The target is homoserine dehydrogenase from Peptoniphilus.

Target sequence: MRIGIIGYGNVGKAFVKLLKIKNKYLETLGINPILTYVLDSKGGIYNSNGIDFDNVIISESLKSNELYDKKINFDFLMSNKDIDVLME

Starting minibinder sequence: NDHLRITVLNPDFVDAIIRILEVFDRDFDHIGFSYYPAPPDDDGNAQFIVEAAPGVTAASIDATDDEIDQ

Modelled complex:
């Protein structure tokens, strides 16, 4: 199950933290959520194999993350797709 | 705004999202978050809302793995 997040604010951060913490338990239920996108208004992070939860969690803002790319924006997400679930 | 709108674009994962929200329910309630279903979008995709009470932050989820994983 491929998750894209648009806007990395308070609730989005909480959701990602819980996905990381509960990830092994969810796997025992047959649920394997991966985060393929995290976007803000100007760019974001994309990985078809899943973004490292810890790498994103430690970033106070996405712009400070090494993997941040202005080309990874909403238009890119809409054309590339690669999501089952959108969170905004 | 302190909310997250979840849109399930692949209907095969509606039940998985519900299950995830049920698993998170104890932690949401503990840290002042709540969730509820929302009307489907214009394309008929299932939607859910996760909300935070005013002043509640993601930092509230710094509890130990044992406390949250239960």
């Amino acid at each position: 199950m491929r998750i894209g997040i648009i806007g990395y604010g308070n609730v989005g951060k909480a959701f990602v933290k819980l996905l990381k913490i509960k990830n092994k338990y969810l796997e025992t239920l047959g649920i394997n959520p991966i985060l393929t996108y995290v976007l803000d208004s100007k760019g974001g992070i994309y990985n078809s194999n899943g973004i490292d939860f810890d790498n994103v969690i430690i970033s106070e803002s996405l712009k400070s993350n090494e993997l941040y790319d202005k080309k990874i924006n909403f238009d890119f997400l809409m054309s590339n797709k690669d999501i089952d679930v959108l969170m905004e | 705004n302190d909310h997250l709108r979840i849109t399930v674009l692949n209907p095969d994962f509606v039940d998985a999202i519900i299950r995830i929200l049920e698993v998170f329910d104890r932690d949401f309630d503990h840290i002042g978050f709540s969730y509820y279903p929302a009307p489907p979008d214009d394309d008929g995709n299932a939607q859910f809302i996760v909300e935070a009470a005013p002043g509640v932050t993601a930092a509230s989820i710094d509890a130990t793995d044992d406390e949250i994983d239960q």

All structures and binding outcomes here were computed from modelled interfaces, and none was measured.

## Variant 1: N10E and I61T

The binder's loop residue N10 hydrogen-bonded to target D84, while I61, in its second helix, lay against target A14, K17 and L18. The N10E/I61T variant was predicted to bind about as well as the starting design, which remained the baseline. E10 brought a like charge close to D84 but kept the backbone hydrogen bond, which may explain the tolerance. The smaller T61 retained the same neighbours.

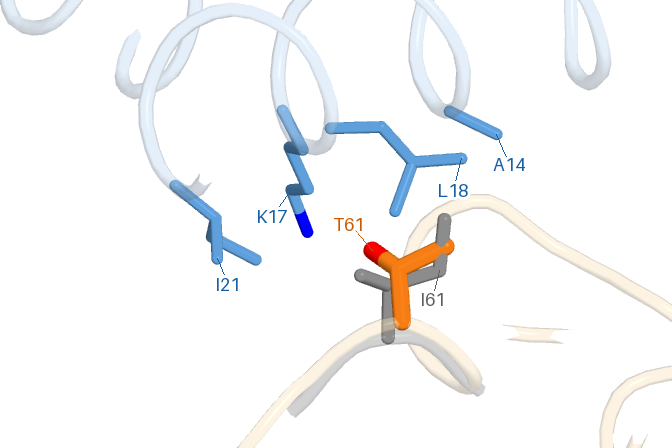
I61T near target A14, K17, L18 and I21, with the old side chain gray, the new one orange and target residues blue. In every panel, a dashed line is a polar contact in that particular model; the text goes by what most predictions agree on, which may be fewer bonds.

## Variant 2: D2E and S34T

Binder D2, in a loop, grazed target N10 and V11, and S34, in the second strand, had no lasting contact. With D2E and S34T, the modelled complex seemed just as tightly bound, so neither was kept. E2 hydrogen-bonded to target N10, while T34 made no consistent contact. An exposed hydrogen bond often gains little because it replaces one to water.

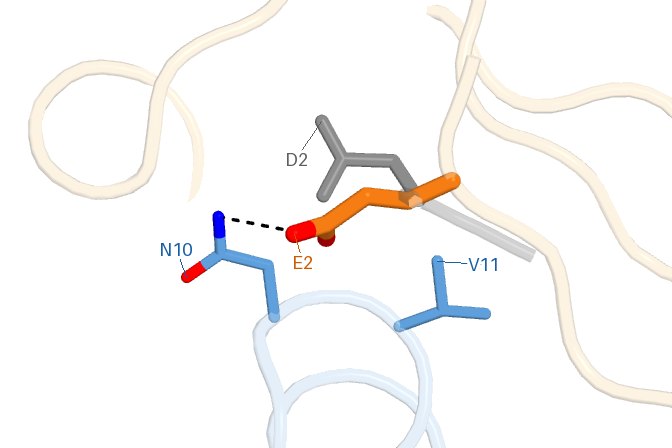
D2E beside target N10 and V11.

## Variant 3: D69E

Near the end of the binder's second helix, D69 only brushed target I21. D69E left the predicted hold as it was, and the baseline stood. E69 had no persistent contact, so the longer acid probably had little to act on.

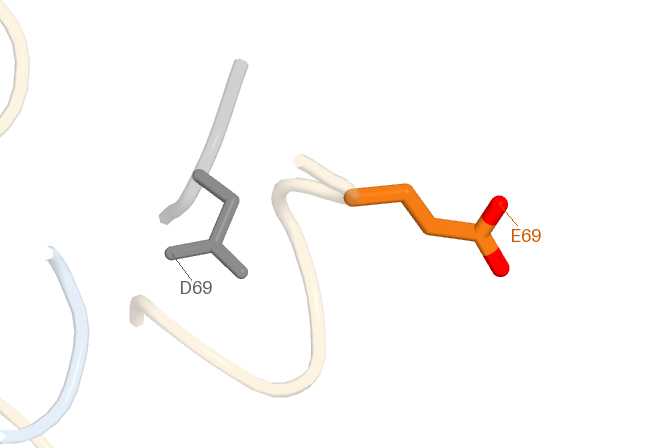
D69E, with the old binder overlaid on the new pose and no target residue near enough to draw.

## Variant 4: D2T

This mutation removed the charge from binder D2, at the fringe of target N10 and V11. The complex was predicted to stay as stable as before, and D2T was set aside. T2 only skimmed V11. Together with D2E, this suggested that position 2 contributed little.

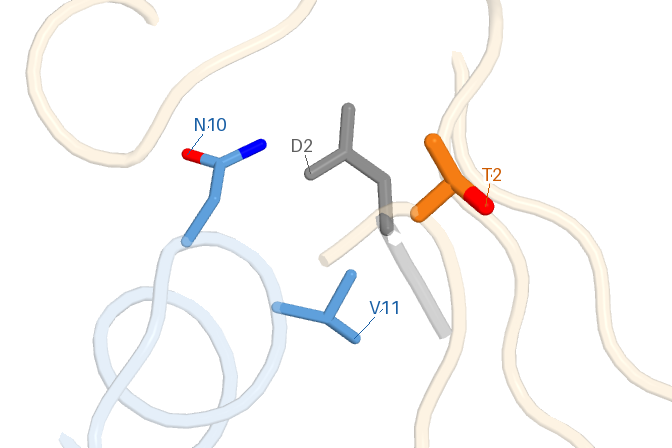
D2T next to target N10 and V11.

## Variant 5: I20A

I20, in the binder's first helix, rested on target L26 and I31. Predicted binding for I20A was flat, leaving the baseline in place. Alanine hardly reached either residue, but binder F24 picked up a contact with L26, perhaps making up for the lost hydrophobic bulk.

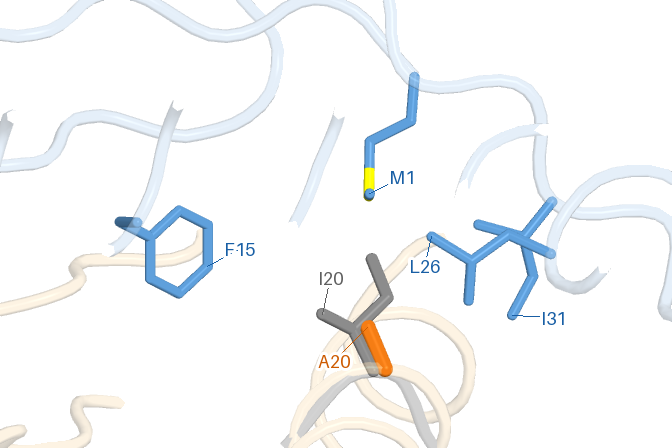
I20A among target M1, F15, L26 and I31.

## Variant 6: I6L

I6, in the binder's first strand, packed against target F15 and M87. Computed binding after I6L was essentially the same, and isoleucine stayed. L6 kept M87 and exchanged F15 for V85. Trading one nonpolar partner for another plausibly came out even.

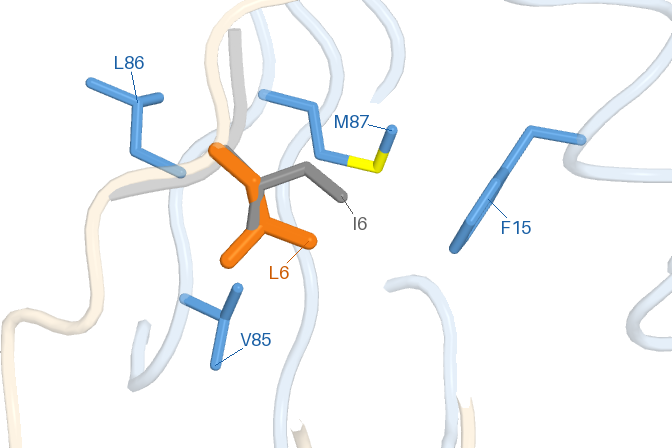
I6L with target F15, V85, L86 and M87.

## Variant 7: R5E and D65K

Binder R5, in the first strand, made a backbone hydrogen bond with target E88, and D65, in the second helix, scarcely met target I21. The R5E/D65K variant was expected to bind about as well as the baseline and was not adopted. E5 preserved the backbone bond despite placing a like charge near E88, and K65 settled against I21. Either both effects were small or they cancelled.

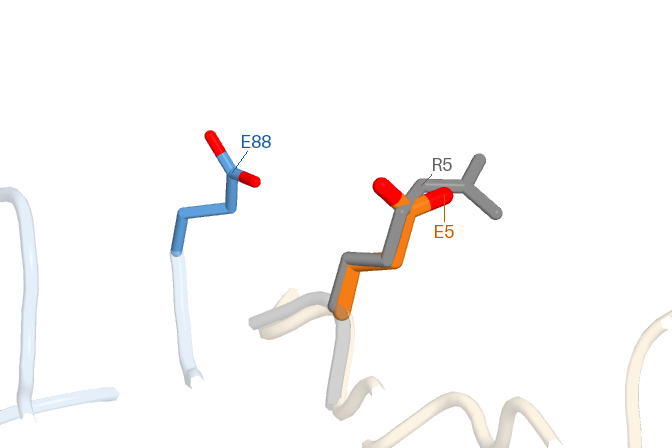
R5E beside target E88.

## Variant 8: F13L

The binder's loop residue F13 leaned on target M1 and D84. With F13L, the modelled complex seemed no tighter or looser, so the baseline held. Leucine reached both partners, suggesting that an aromatic ring was not required here.

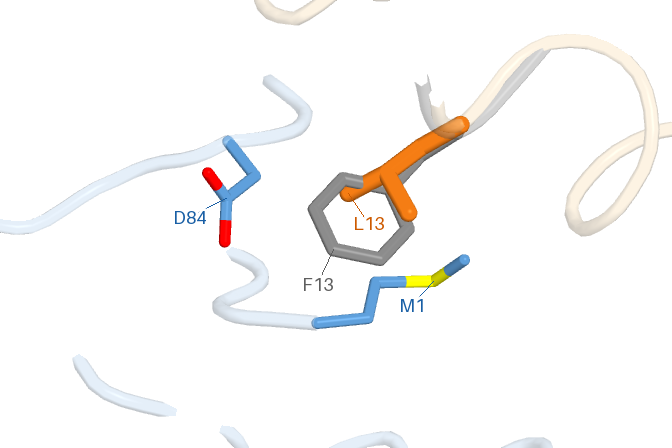
F13L against target M1 and D84.

## Variant 9: N1S and A52K

The binder's terminal N1 had no stable contact, and A52, in its third strand, lightly touched target N10 and V11. N1S and A52K left the predicted hold tighter, and this variant became the baseline.

Both new residues merely grazed target N10 and V11. Elsewhere, binder L9 gained a contact with target L86, while binder V56 and A58 lost their backbone hydrogen bonds to target N10. These contacts did not explain the gain, and this variant alone could not assign it to either mutation.

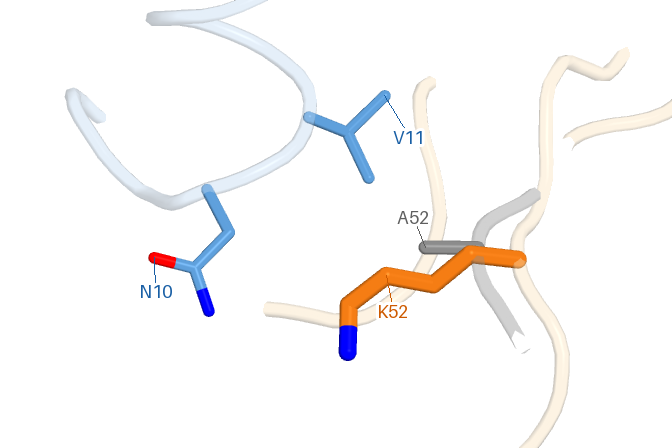
A52K near target N10 and V11.

## Variant 10: S1H and L9N

Binder S1 skimmed target N10 and V11. L9, in the loop after the first strand, packed against target I83, D84 and L86 and made a backbone hydrogen bond with D84. Owing to S1H and L9N, the complex was predicted to weaken, and both were discarded.

H1 made no lasting contact, and N9 kept only the backbone bond. Replacing leucine with a polar amide beside nonpolar I83 and L86 was the likelier cause, although the mutations were not tested separately.

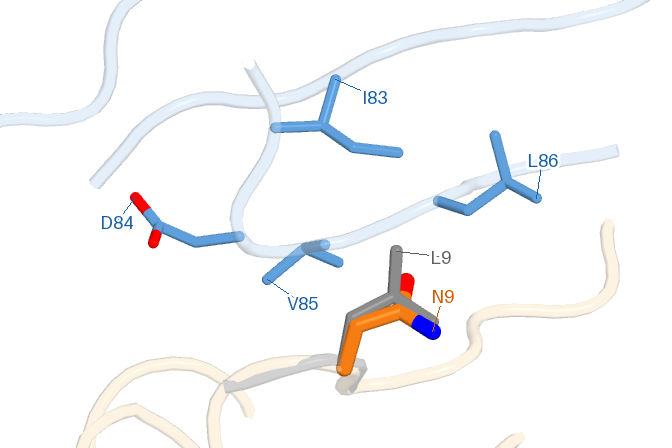
L9N alongside target I83, D84, V85 and L86.

## Variant 11: A16E

A16, in the binder's first helix, sat against target I31. For A16E, predicted binding was flat, and the baseline was retained. E16 still touched I31, possibly through its methylene groups, with its charge left in solvent.

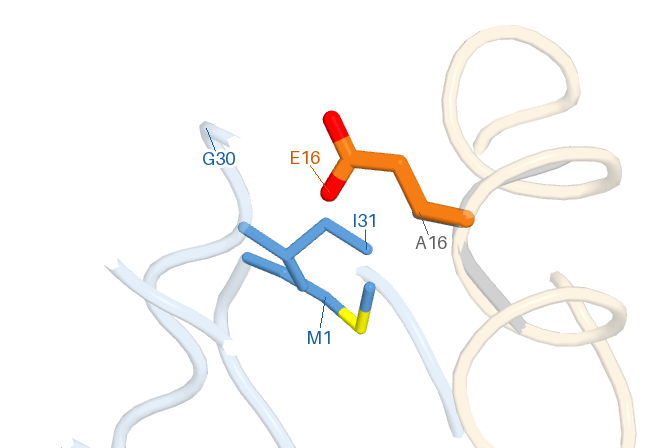
A16E near target M1, G30 and I31.

## Variant 12: D27F

Binder D27, also in the first helix, touched target L18 and formed a salt bridge with target K22. Computed binding after D27F was about the same, so aspartate stayed. Phenylalanine gave up the salt bridge but lay on both A14 and L18. The added nonpolar contact may have offset the lost charge pair.

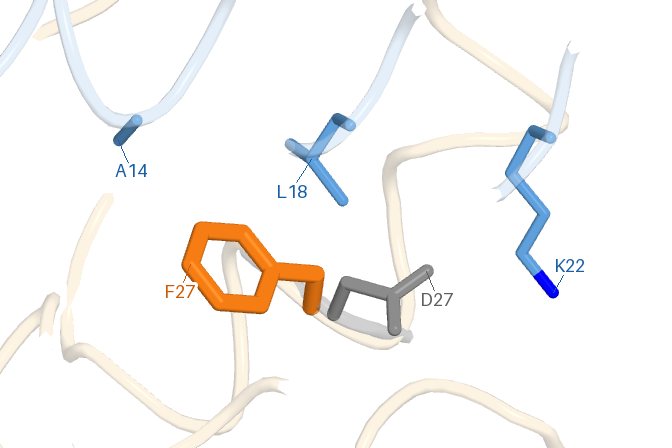
D27F with target A14, L18 and K22.

## Variant 13: D65L

Binder D65, in the second helix, made only glancing contact with target I21. The D65L variant was predicted to bind the target better and became the baseline, carrying N1S and A52K with it.

L65 packed onto target A14, K17 and L18, and binder D69 now rested on I21. Leucine probably suited this helical face because it could cover nonpolar surface, including the hydrocarbon stem of K17, without burying a charge. Lysine, tried earlier alongside R5E, had packed only on I21.

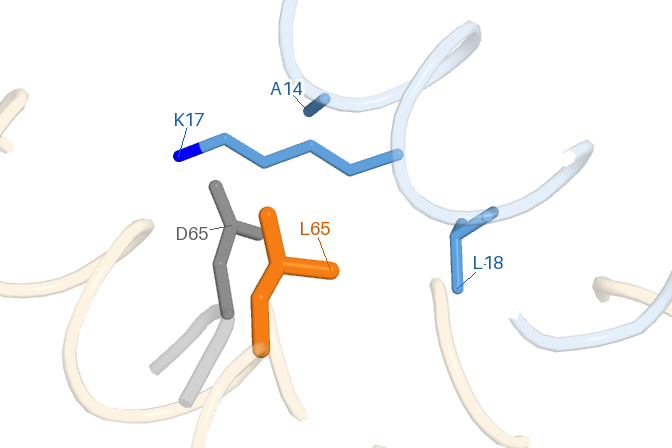
D65L against target A14, K17 and L18.

## Variant 14: S1N

Binder S1 just brushed target V11, and this mutation restored the original asparagine. With S1N, the modelled complex seemed just as tightly bound, so serine remained. N1 touched V11 equally lightly. This pointed to A52K as the likelier source of the gain in variant 9, although the test now included L65.

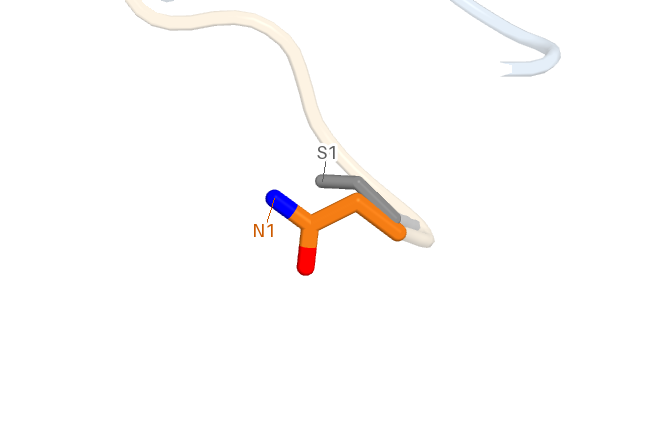
S1N, with no target residue close enough to show.

## Variant 15: N10K

Binder N10 engaged target D84 through packing and hydrogen bonds, including one between backbones. N10K left the predicted hold unchanged and was not carried forward. K10 formed a salt bridge with D84 and preserved the backbone bond. Since neither lysine here nor glutamate in variant 1 shifted the outcome, that shared backbone bond probably mattered more than charge.

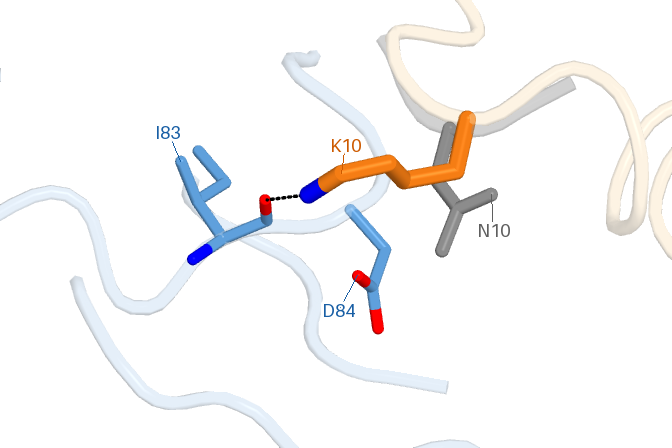
N10K beside target I83 and D84.

## Variant 16: H3L and I17E

H3, in the binder's first strand, grazed target V11 and E88, while I17, in the first helix, packed against target M1 and V85. With H3L and I17E, the complex was predicted to hold together as before, and the baseline stood. L3 remained peripheral, and E17 kept M1 but lost V85. Binder I20 gained a contact with M1, though the contacts did not clearly explain why the new charge was tolerated.

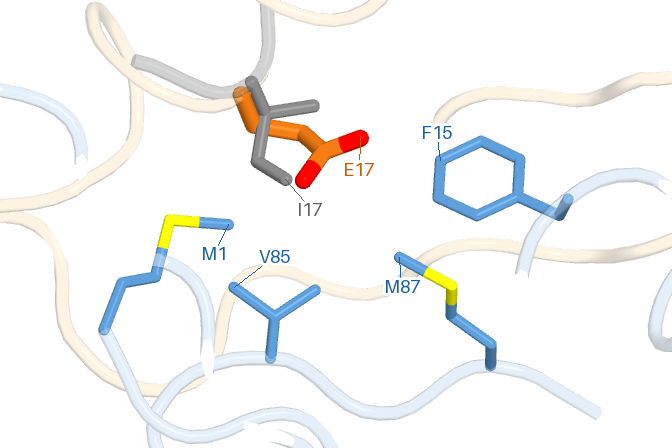
I17E among target M1, F15, V85 and M87.

## The final design and what the target favors

The best design was variant 13, combining N1S, A52K and D65L. It was predicted to bind far better than the starting design, with a confidently modelled interface.

Final sequence: SDHLRITVLNPDFVDAIIRILEVFDRDFDHIGFSYYPAPPDDDGNAQFIVEKAPGVTAASIDATLDEIDQ

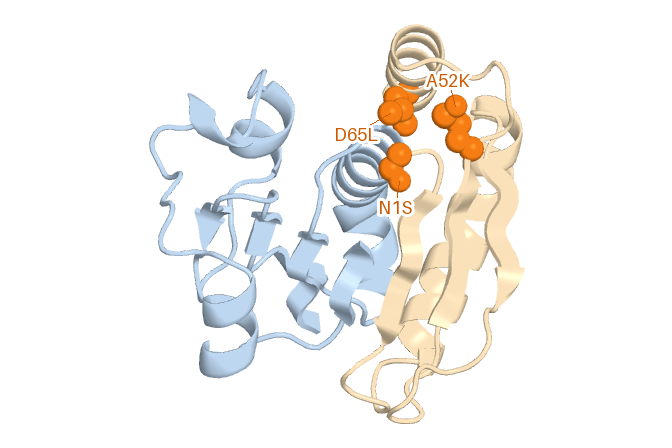
The whole final complex, with the target pale blue, the binder pale orange and side chains that differ from the start as orange spheres.

The predictions favored a binder that paired with the target's strand edge and covered the adjacent nonpolar surface. Binder R5, T7, L9 and N10 made backbone hydrogen bonds along target D84, L86 and E88, and positions 5 and 10 accepted either charge. Binder L4, I6, F24 and F28 surrounded target F15, while I20 and V23 covered target L26. Of these hydrophobic residues, only I6 and I20 were mutated, and they tolerated leucine and alanine respectively.

The clearest preference was for leucine over aspartate at binder position 65, facing target A14, K17 and L18. The predictions also supported keeping a hydrophobic residue at position 9, against target I83 and L86, and retaining K52, though its role remained unexplained. The main thing to avoid appeared to be a small polar side chain at 9 or 65. Adding a hydrogen bond at position 2 or a salt bridge at position 10 brought no predicted benefit, so the models favored nonpolar coverage over extra polar contacts at the rim.